User: The target is Virulence-associated protein a, from Hyphomicrobiales, possibly one domain of it: MKNYIAIHPGEILREEYLKEYALSAYALAKALNVPRTRIERIVAENSRITPDTALRLASFFDTTAEFWLNMQAAYDVSVLQAEKADEFSKISKFECRV

The starting binder is a nanobody, numbered sequentially: QVQLQESGGGSVQAGGSLTLSCAASGYTDNILRMGWFRQAPGKENEGVAAIDNDTGETTYADSVKGRFTISRDNAKDTVYLRMNSLKPEDTAIYYCASFSWDPSESKWKFYWGQGTQVTVSS

Here is the predicted structure of the unmutated complex.
Amino acid sequence: MKNYIAIHPGEILREEYLKEYALSAYALAKALNVPRTRIERIVAENSRITPDTALRLASFFDTTAEFWLNMQAAYDVSVLQAEKADEFSKISKFECRV
Amino acid sequence: QVQLQESGGGSVQAGGSLTLSCAASGYTDNILRMGWFRQAPGKENEGVAAIDNDTGETTYADSVKGRFTISRDNAKDTVYLRMNSLKPEDTAIYYCASFSWDPSESKWKFYWGQGTQVTVSS
């Protein structure tokens, strides 16, 4: 089923940032001034990146908050589309003038 | 400032062993993590091994797992990289790094040693 699901942003944080810079979730959490478990759950793909976490990551890694939040949104949409395709397909399109 | 000094580099035949050490000095009060990066000719830097100071948790690059061991001497702010079963592709400049608080800039940053050459002959 992974073919239908977008990448969780925790995979990017883990593989492209923590691994690339040889940082642990512990060291990142300390640098971000957040609980260690927050970072651990995100990199395990068991928790969402919230706007608060996205802003902290953006400051630390010199990205935008939107970089993280857009990946999270794409993941969330892909999960819902995979789970509820039939439900969404039953919604009629709005027929605007012209 | 944190200062890092590597030692133990050199030349060895394939299958041999070396142990690198890295001593931290200067402002060492807030070192969170120490480790090793390497750069082979024509390649990017890659992380090799690292250890968290408080938890002792270690990480290794896939290419060195089972062959390299990082350890820390809690009394001396020193880390060691024991390298066994060395291969020609392990030839690189090995850099010690620390992830430490910089009080003058009020931020966490990496500090780097000057590097030590490891050459593995086939």

Where do they meet?

Model: All structures and outcomes here are computed, and no affinity is measured. The site comprises the target's Ala22–Leu23–Ser24 loop and nearby helical residues, including Tyr21, Tyr26, Ala27, Lys30, Arg36 and Phe60. Each candidate edits the binder's best design so far, called the reference.

User: Does Arg33Leu in CDR1 with Phe99Leu in CDR3 help or hurt?

Model: It hurts predicted binding. Arg33 hydrogen-bonds to the target's Ala22 backbone, and Phe99 rests against its Leu23, Ala27, Ala31 and Phe60. The candidate cannot be placed reliably; either the missing donor or the smaller hydrophobic group could be responsible.

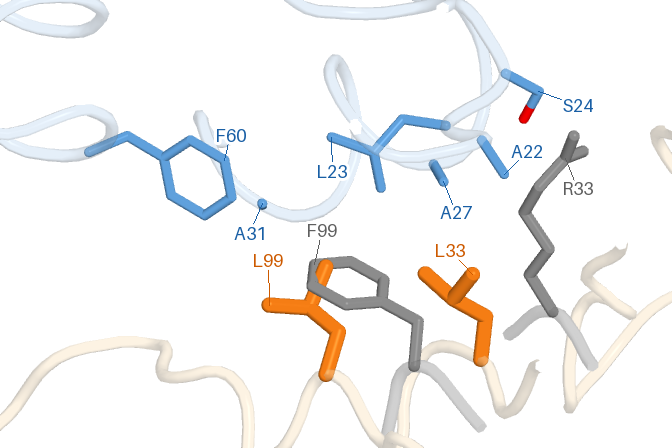
Arg33Leu and Phe99Leu near target Ala22, Leu23 and Phe60, with old side chains gray, new ones orange and target residues blue. These views use one predicted model apiece and draw its polar contacts as dashes; the discussion ignores those that don't recur across predictions.

User: Classify the effect of Ala50His in CDR2 with Phe110Tyr in CDR3.

Model: Predicted binding increases, making this the reference. His50 leans on the target's Ala22, which alanine only grazed. Tyr110 keeps phenylalanine's contact with target Leu23 and adds hydrogen bonds to the Tyr21 and Ala22 backbone. Both look useful, but the credit cannot be divided.

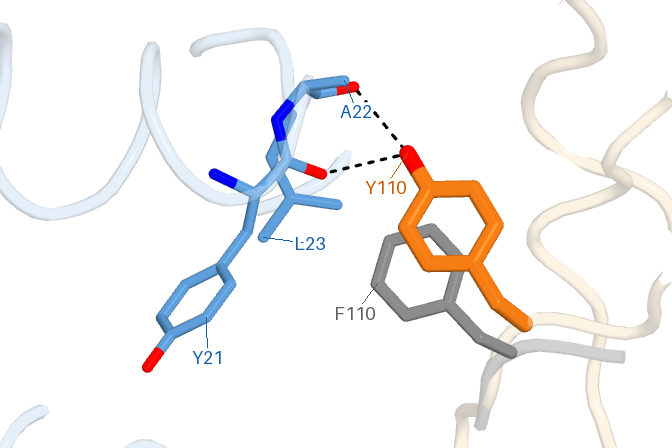
Phe110Tyr beside target Tyr21, Ala22 and Leu23.

User: How does Asp52Gln, in CDR2, compare with the reference?

Model: It falls far short in predicted affinity. Asp52 hydrogen-bonds to the target's Ser24 and touches its Tyr26, whereas the candidate has no dependable binding mode. A short carboxylate may suit this spot better than a longer, neutral amide.

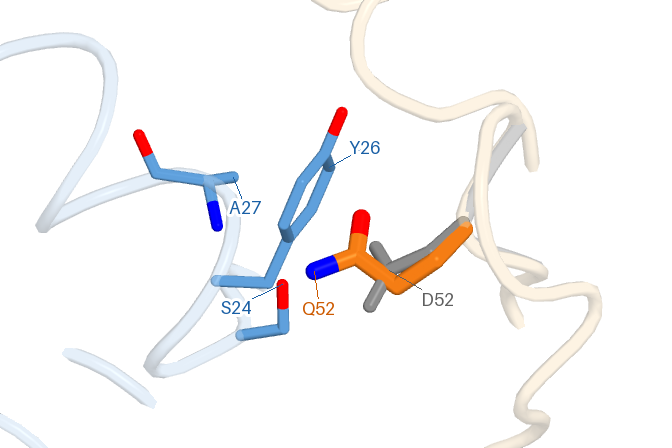
Asp52Gln overlaid on the reference pose, near target Ser24 and Tyr26.

User: Characterise the outcome of Arg33Asn.

Model: Predicted binding is greatly impaired. Arginine lies along the target's Leu23 and Ser24 to reach the Ala22 backbone. Asparagine may be too short for that, though its placement is too uncertain to tell.

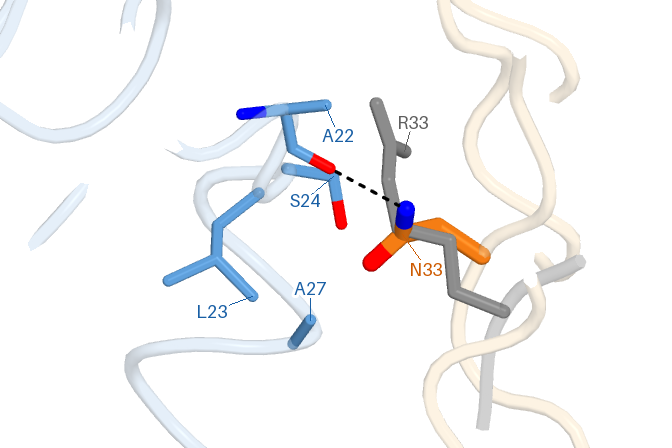
Arg33Asn near target Ala22, Leu23 and Ser24.

User: Arg33Val with Tyr110Leu: keep or toss?

Model: Toss; modelled binding is far worse, with no trustworthy arrangement. Neither new side chain can hydrogen-bond to the target backbone around Ala22 as the old ones do, a plausible cause.

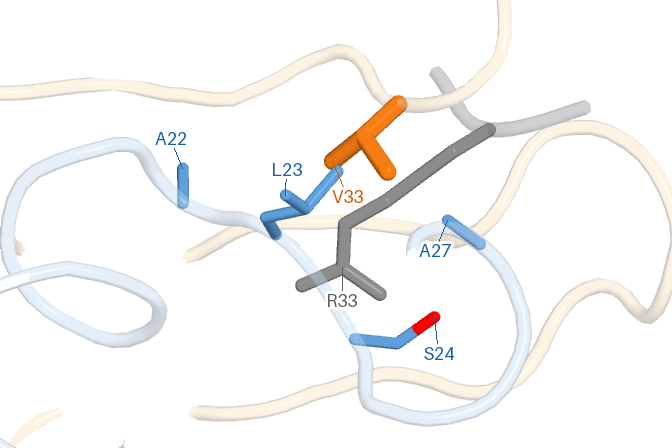
Arg33Val near target Ala22, Leu23 and Ser24.

User: Does Leu32Ile with Arg33Glu, both in CDR1, favour binding?

Model: It is predicted to disfavour binding strongly, and the complex is ill defined. Isoleucine changes the branching where Leu32 meets the target's Tyr26 and Lys30, while glutamate cannot donate arginine's hydrogen bond. Their effects are inseparable here.

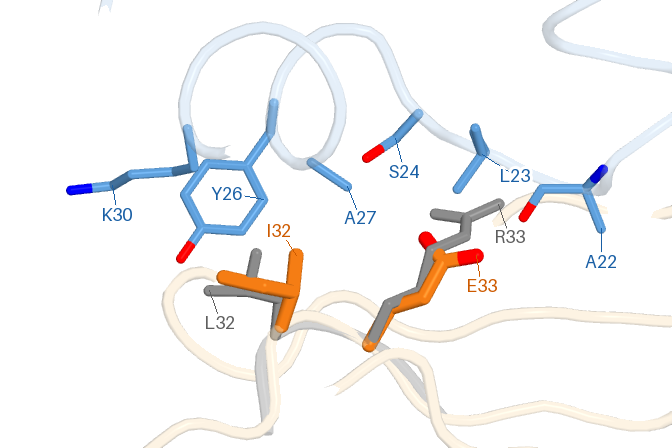
Leu32Ile and Arg33Glu overlaid on the reference pose, near target Ala22, Tyr26 and Lys30.

User: Does Arg33Tyr with Asp52Leu help or hurt?

Model: It hurts greatly in the prediction, which finds no reliable fit. Leucine cannot make aspartate's hydrogen bond to target Ser24, and a rigid ring may follow the target loop poorly.

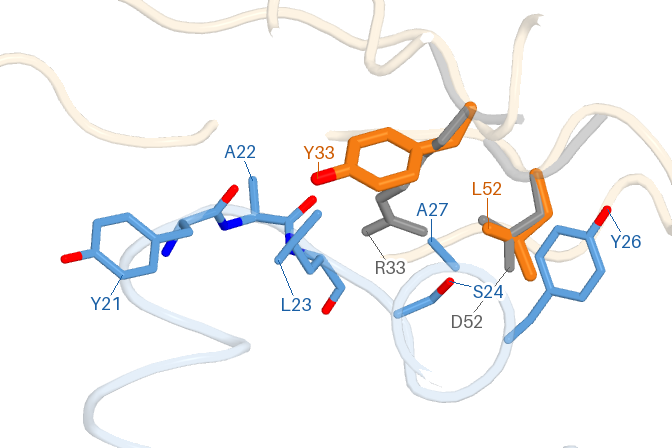
Arg33Tyr and Asp52Leu overlaid on the reference pose, near target Ala22, Ser24 and Tyr26.

User: Classify Leu32Arg with Thr55Glu in CDR2.

Model: Predicted binding decreases sharply. Both original residues touch the target's Tyr26, and the candidate's position is unresolved. Arginine might be repelled by target Lys30, but neither edit is isolated.

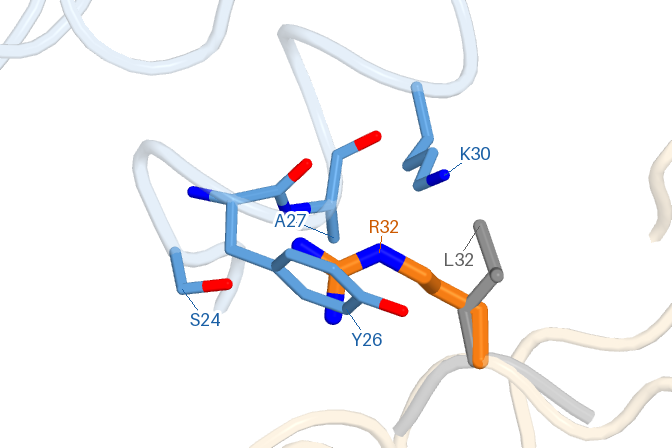
Leu32Arg overlaid on the reference pose, near target Tyr26 and Lys30.

User: How does Arg33Ser with Asp52Tyr compare?

Model: It falls short in predicted affinity. Tyr52 hydrogen-bonds to the target's Ser24 and lies against Tyr26 and Ala27. However, Ser33 makes no lasting contact, and binder His50 leaves target Ala22. Losing that hold on the loop seems to outweigh the gains.

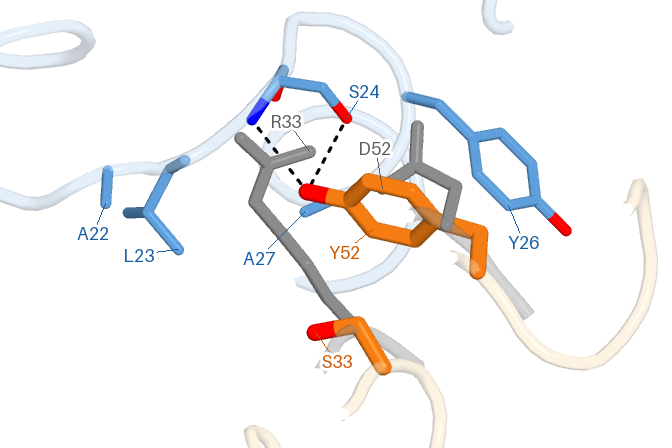
Arg33Ser and Asp52Tyr near target Ala22, Ser24 and Tyr26.

User: Characterise Arg33Gln with Thr55Glu.

Model: Predicted binding improves, and both edits enter the reference. Gln33 keeps the hydrogen bond to the target's Ala22 backbone and adds others to Ser24's backbone and side chain. Its amide can donate and accept, with more reach than asparagine's. Glu55 gives up threonine's Tyr26 contact. Meanwhile, binder His50 gains a hydrogen bond to Ala22, and Asp54 trades its hydrogen bond with Tyr26 for a salt bridge with target Arg36. Gln33 is the likelier contributor, but is never tried alone.

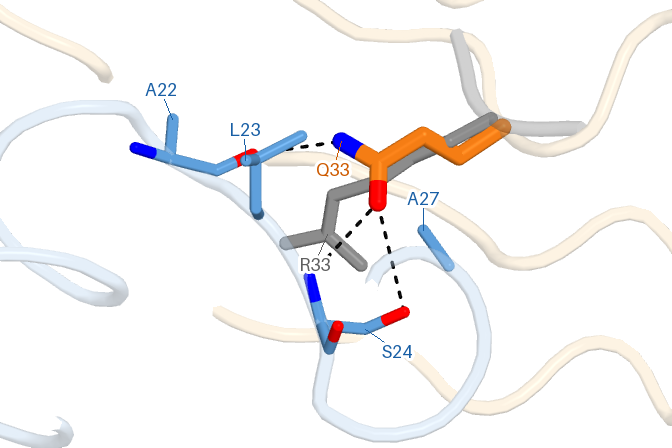
Arg33Gln beside target Ala22, Leu23, Ser24 and Ala27.

User: Leu32Glu: keep or toss?

Model: Either; predicted binding is about the same, so the reference keeps leucine. Glutamate replaces nonpolar contacts with the target's Tyr26 and Ala27 by a hydrogen bond to Tyr26, and still touches Lys30. The exchange appears roughly even.

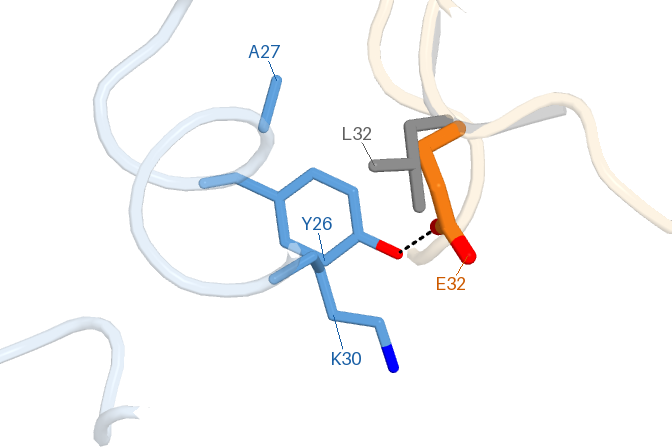
Leu32Glu beside target Tyr26, Ala27 and Lys30.

User: Does Phe99Val favour binding?

Model: It disfavours predicted binding. Valine still touches the target's Leu23 but no longer Phe60, and binder Gln33 loses a hydrogen bond to Ser24. A new salt bridge from binder Asp54 to target Lys30 apparently cannot compensate. The patch seems to need the ring's reach.

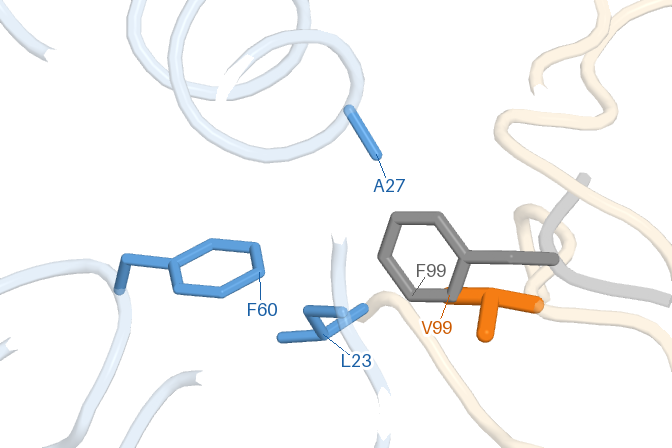
Phe99Val near target Leu23, Ala27 and Phe60.

User: Does Asp54Phe in CDR2 with Phe99Tyr help or hurt?

Model: It hurts predicted binding badly, leaving no convincing placement. Phenylalanine cannot form Asp54's salt bridge with target Arg36, and tyrosine brings a hydroxyl to the nonpolar patch at target Leu23 and Phe60. Either could matter.

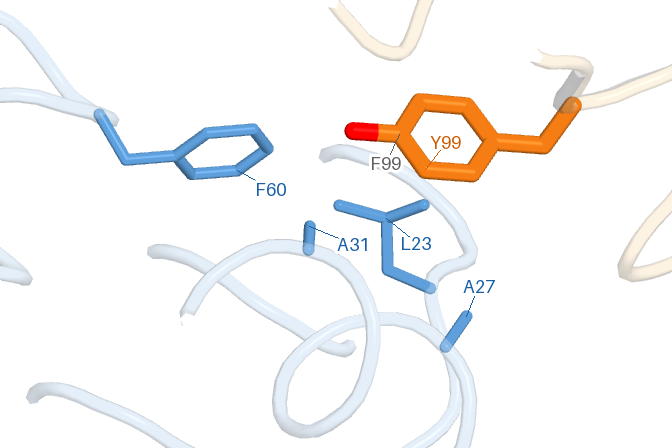
Phe99Tyr overlaid on the reference pose, near target Leu23 and Phe60.

User: Classify Leu32Ala.

Model: Predicted binding increases, giving a new reference. Alanine leaves the target's Tyr26 but stays against Ala27 and Lys30. In CDR3, Phe99 now reaches target Ala27 and Ala31, and Trp108 meets Lys30. Less bulk may let the helix settle closer, although Phe99 gains the same contacts with Leu32Glu without a net benefit.

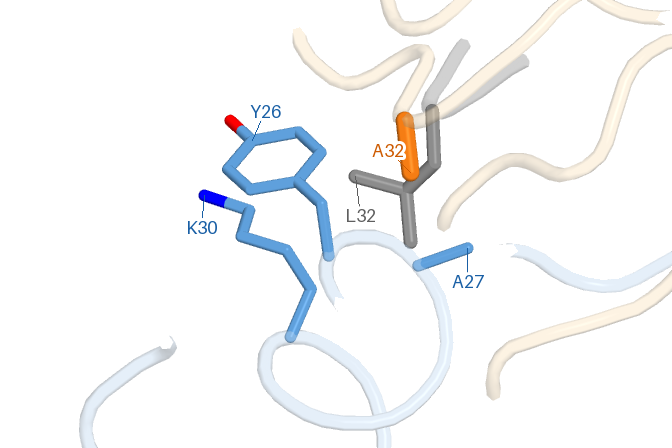
Leu32Ala beside target Tyr26, Ala27 and Lys30.

User: How does Asp54Asn with Tyr110Ile compare?

Model: It falls far short in predicted affinity. Neutral Asn54 still touches the target's Tyr26 but loses the Arg36 salt bridge. Ile110 only brushes target Tyr21, without tyrosine's backbone hydrogen bonds, and His50's bond to Ala22 also goes. Polar anchors disappear on both sides of the site.

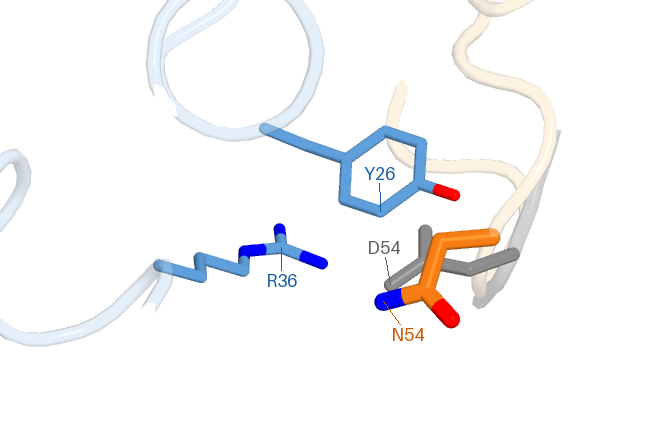
Asp54Asn near target Tyr26 and Arg36.

User: Characterise His50Gln with Tyr110Leu.

Model: Modelled binding is severely impaired. Gln50 touches the target's Ala22 and Leu23 but lacks histidine's backbone hydrogen bond, and Leu110 holds no consistent contact. Extra touching apparently cannot replace those polar links.

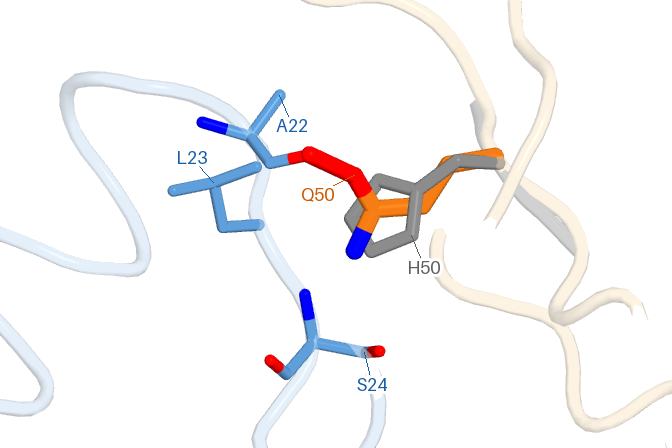
His50Gln beside target Ala22, Leu23 and Ser24.

User: Ala32Gln with Tyr110Trp: keep or toss?

Model: Toss; expected binding is far worse. Gln32 hydrogen-bonds to the target's Tyr26 but leaves Ala27. Trp110 retains the Leu23 contact without tyrosine's backbone bonds, suggesting that a ring alone is insufficient. Binder His50 also loses its bond to Ala22, and Asp52 a salt bridge it has with Arg36 in the reference.

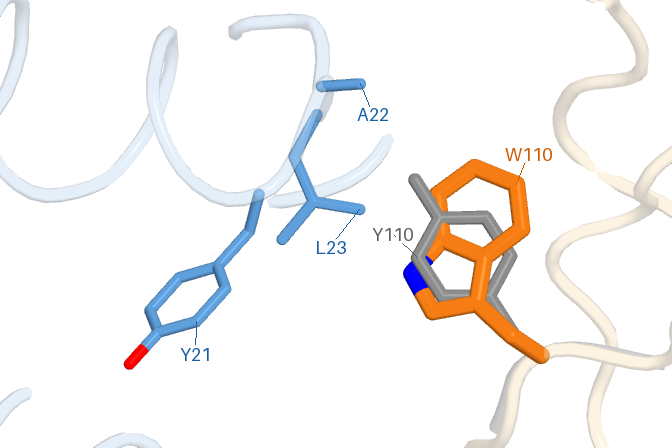
Tyr110Trp beside target Tyr21, Ala22 and Leu23.

User: Which design comes out best?

Model: The one carrying Leu32Ala, Arg33Gln, Ala50His, Thr55Glu and Phe110Tyr: QVQLQESGGGSVQAGGSLTLSCAASGYTDNIAQMGWFRQAPGKENEGVAHIDNDEGETTYADSVKGRFTISRDNAKDTVYLRMNSLKPEDTAIYYCASFSWDPSESKWKYYWGQGTQVTVSS

Its predicted binding is far better than the starting design's, with moderate confidence in the interface.

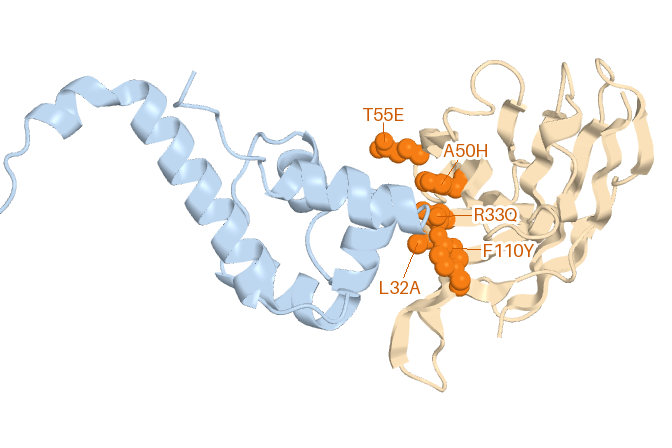
The final complex, with the target pale blue, the binder pale orange and changed side chains as orange spheres.

User: What does this target want from a binder?

Model: The predictions favour hydrogen bonds to the target backbone at Tyr21, Ala22 and Ser24, supplied by binder Gln33, His50 and Tyr110. They favour acidic side chains facing target Arg36, here Asp52, Asp54 and Glu57, with Asp52 also bonding to Ser24 and framework Asp62 pairing with target Lys19. Binder Phe99 covers the hydrophobic patch around Leu23 and Phe60, Trp108 lies against Lys30 and Ala31, and a small residue suits position 32.

They argue against shortening the polar side chain at 33, swapping Asp52 for glutamine or shrinking Phe99. Replacing Tyr110 or removing Asp54's charge also looks risky, though that evidence comes only from paired edits.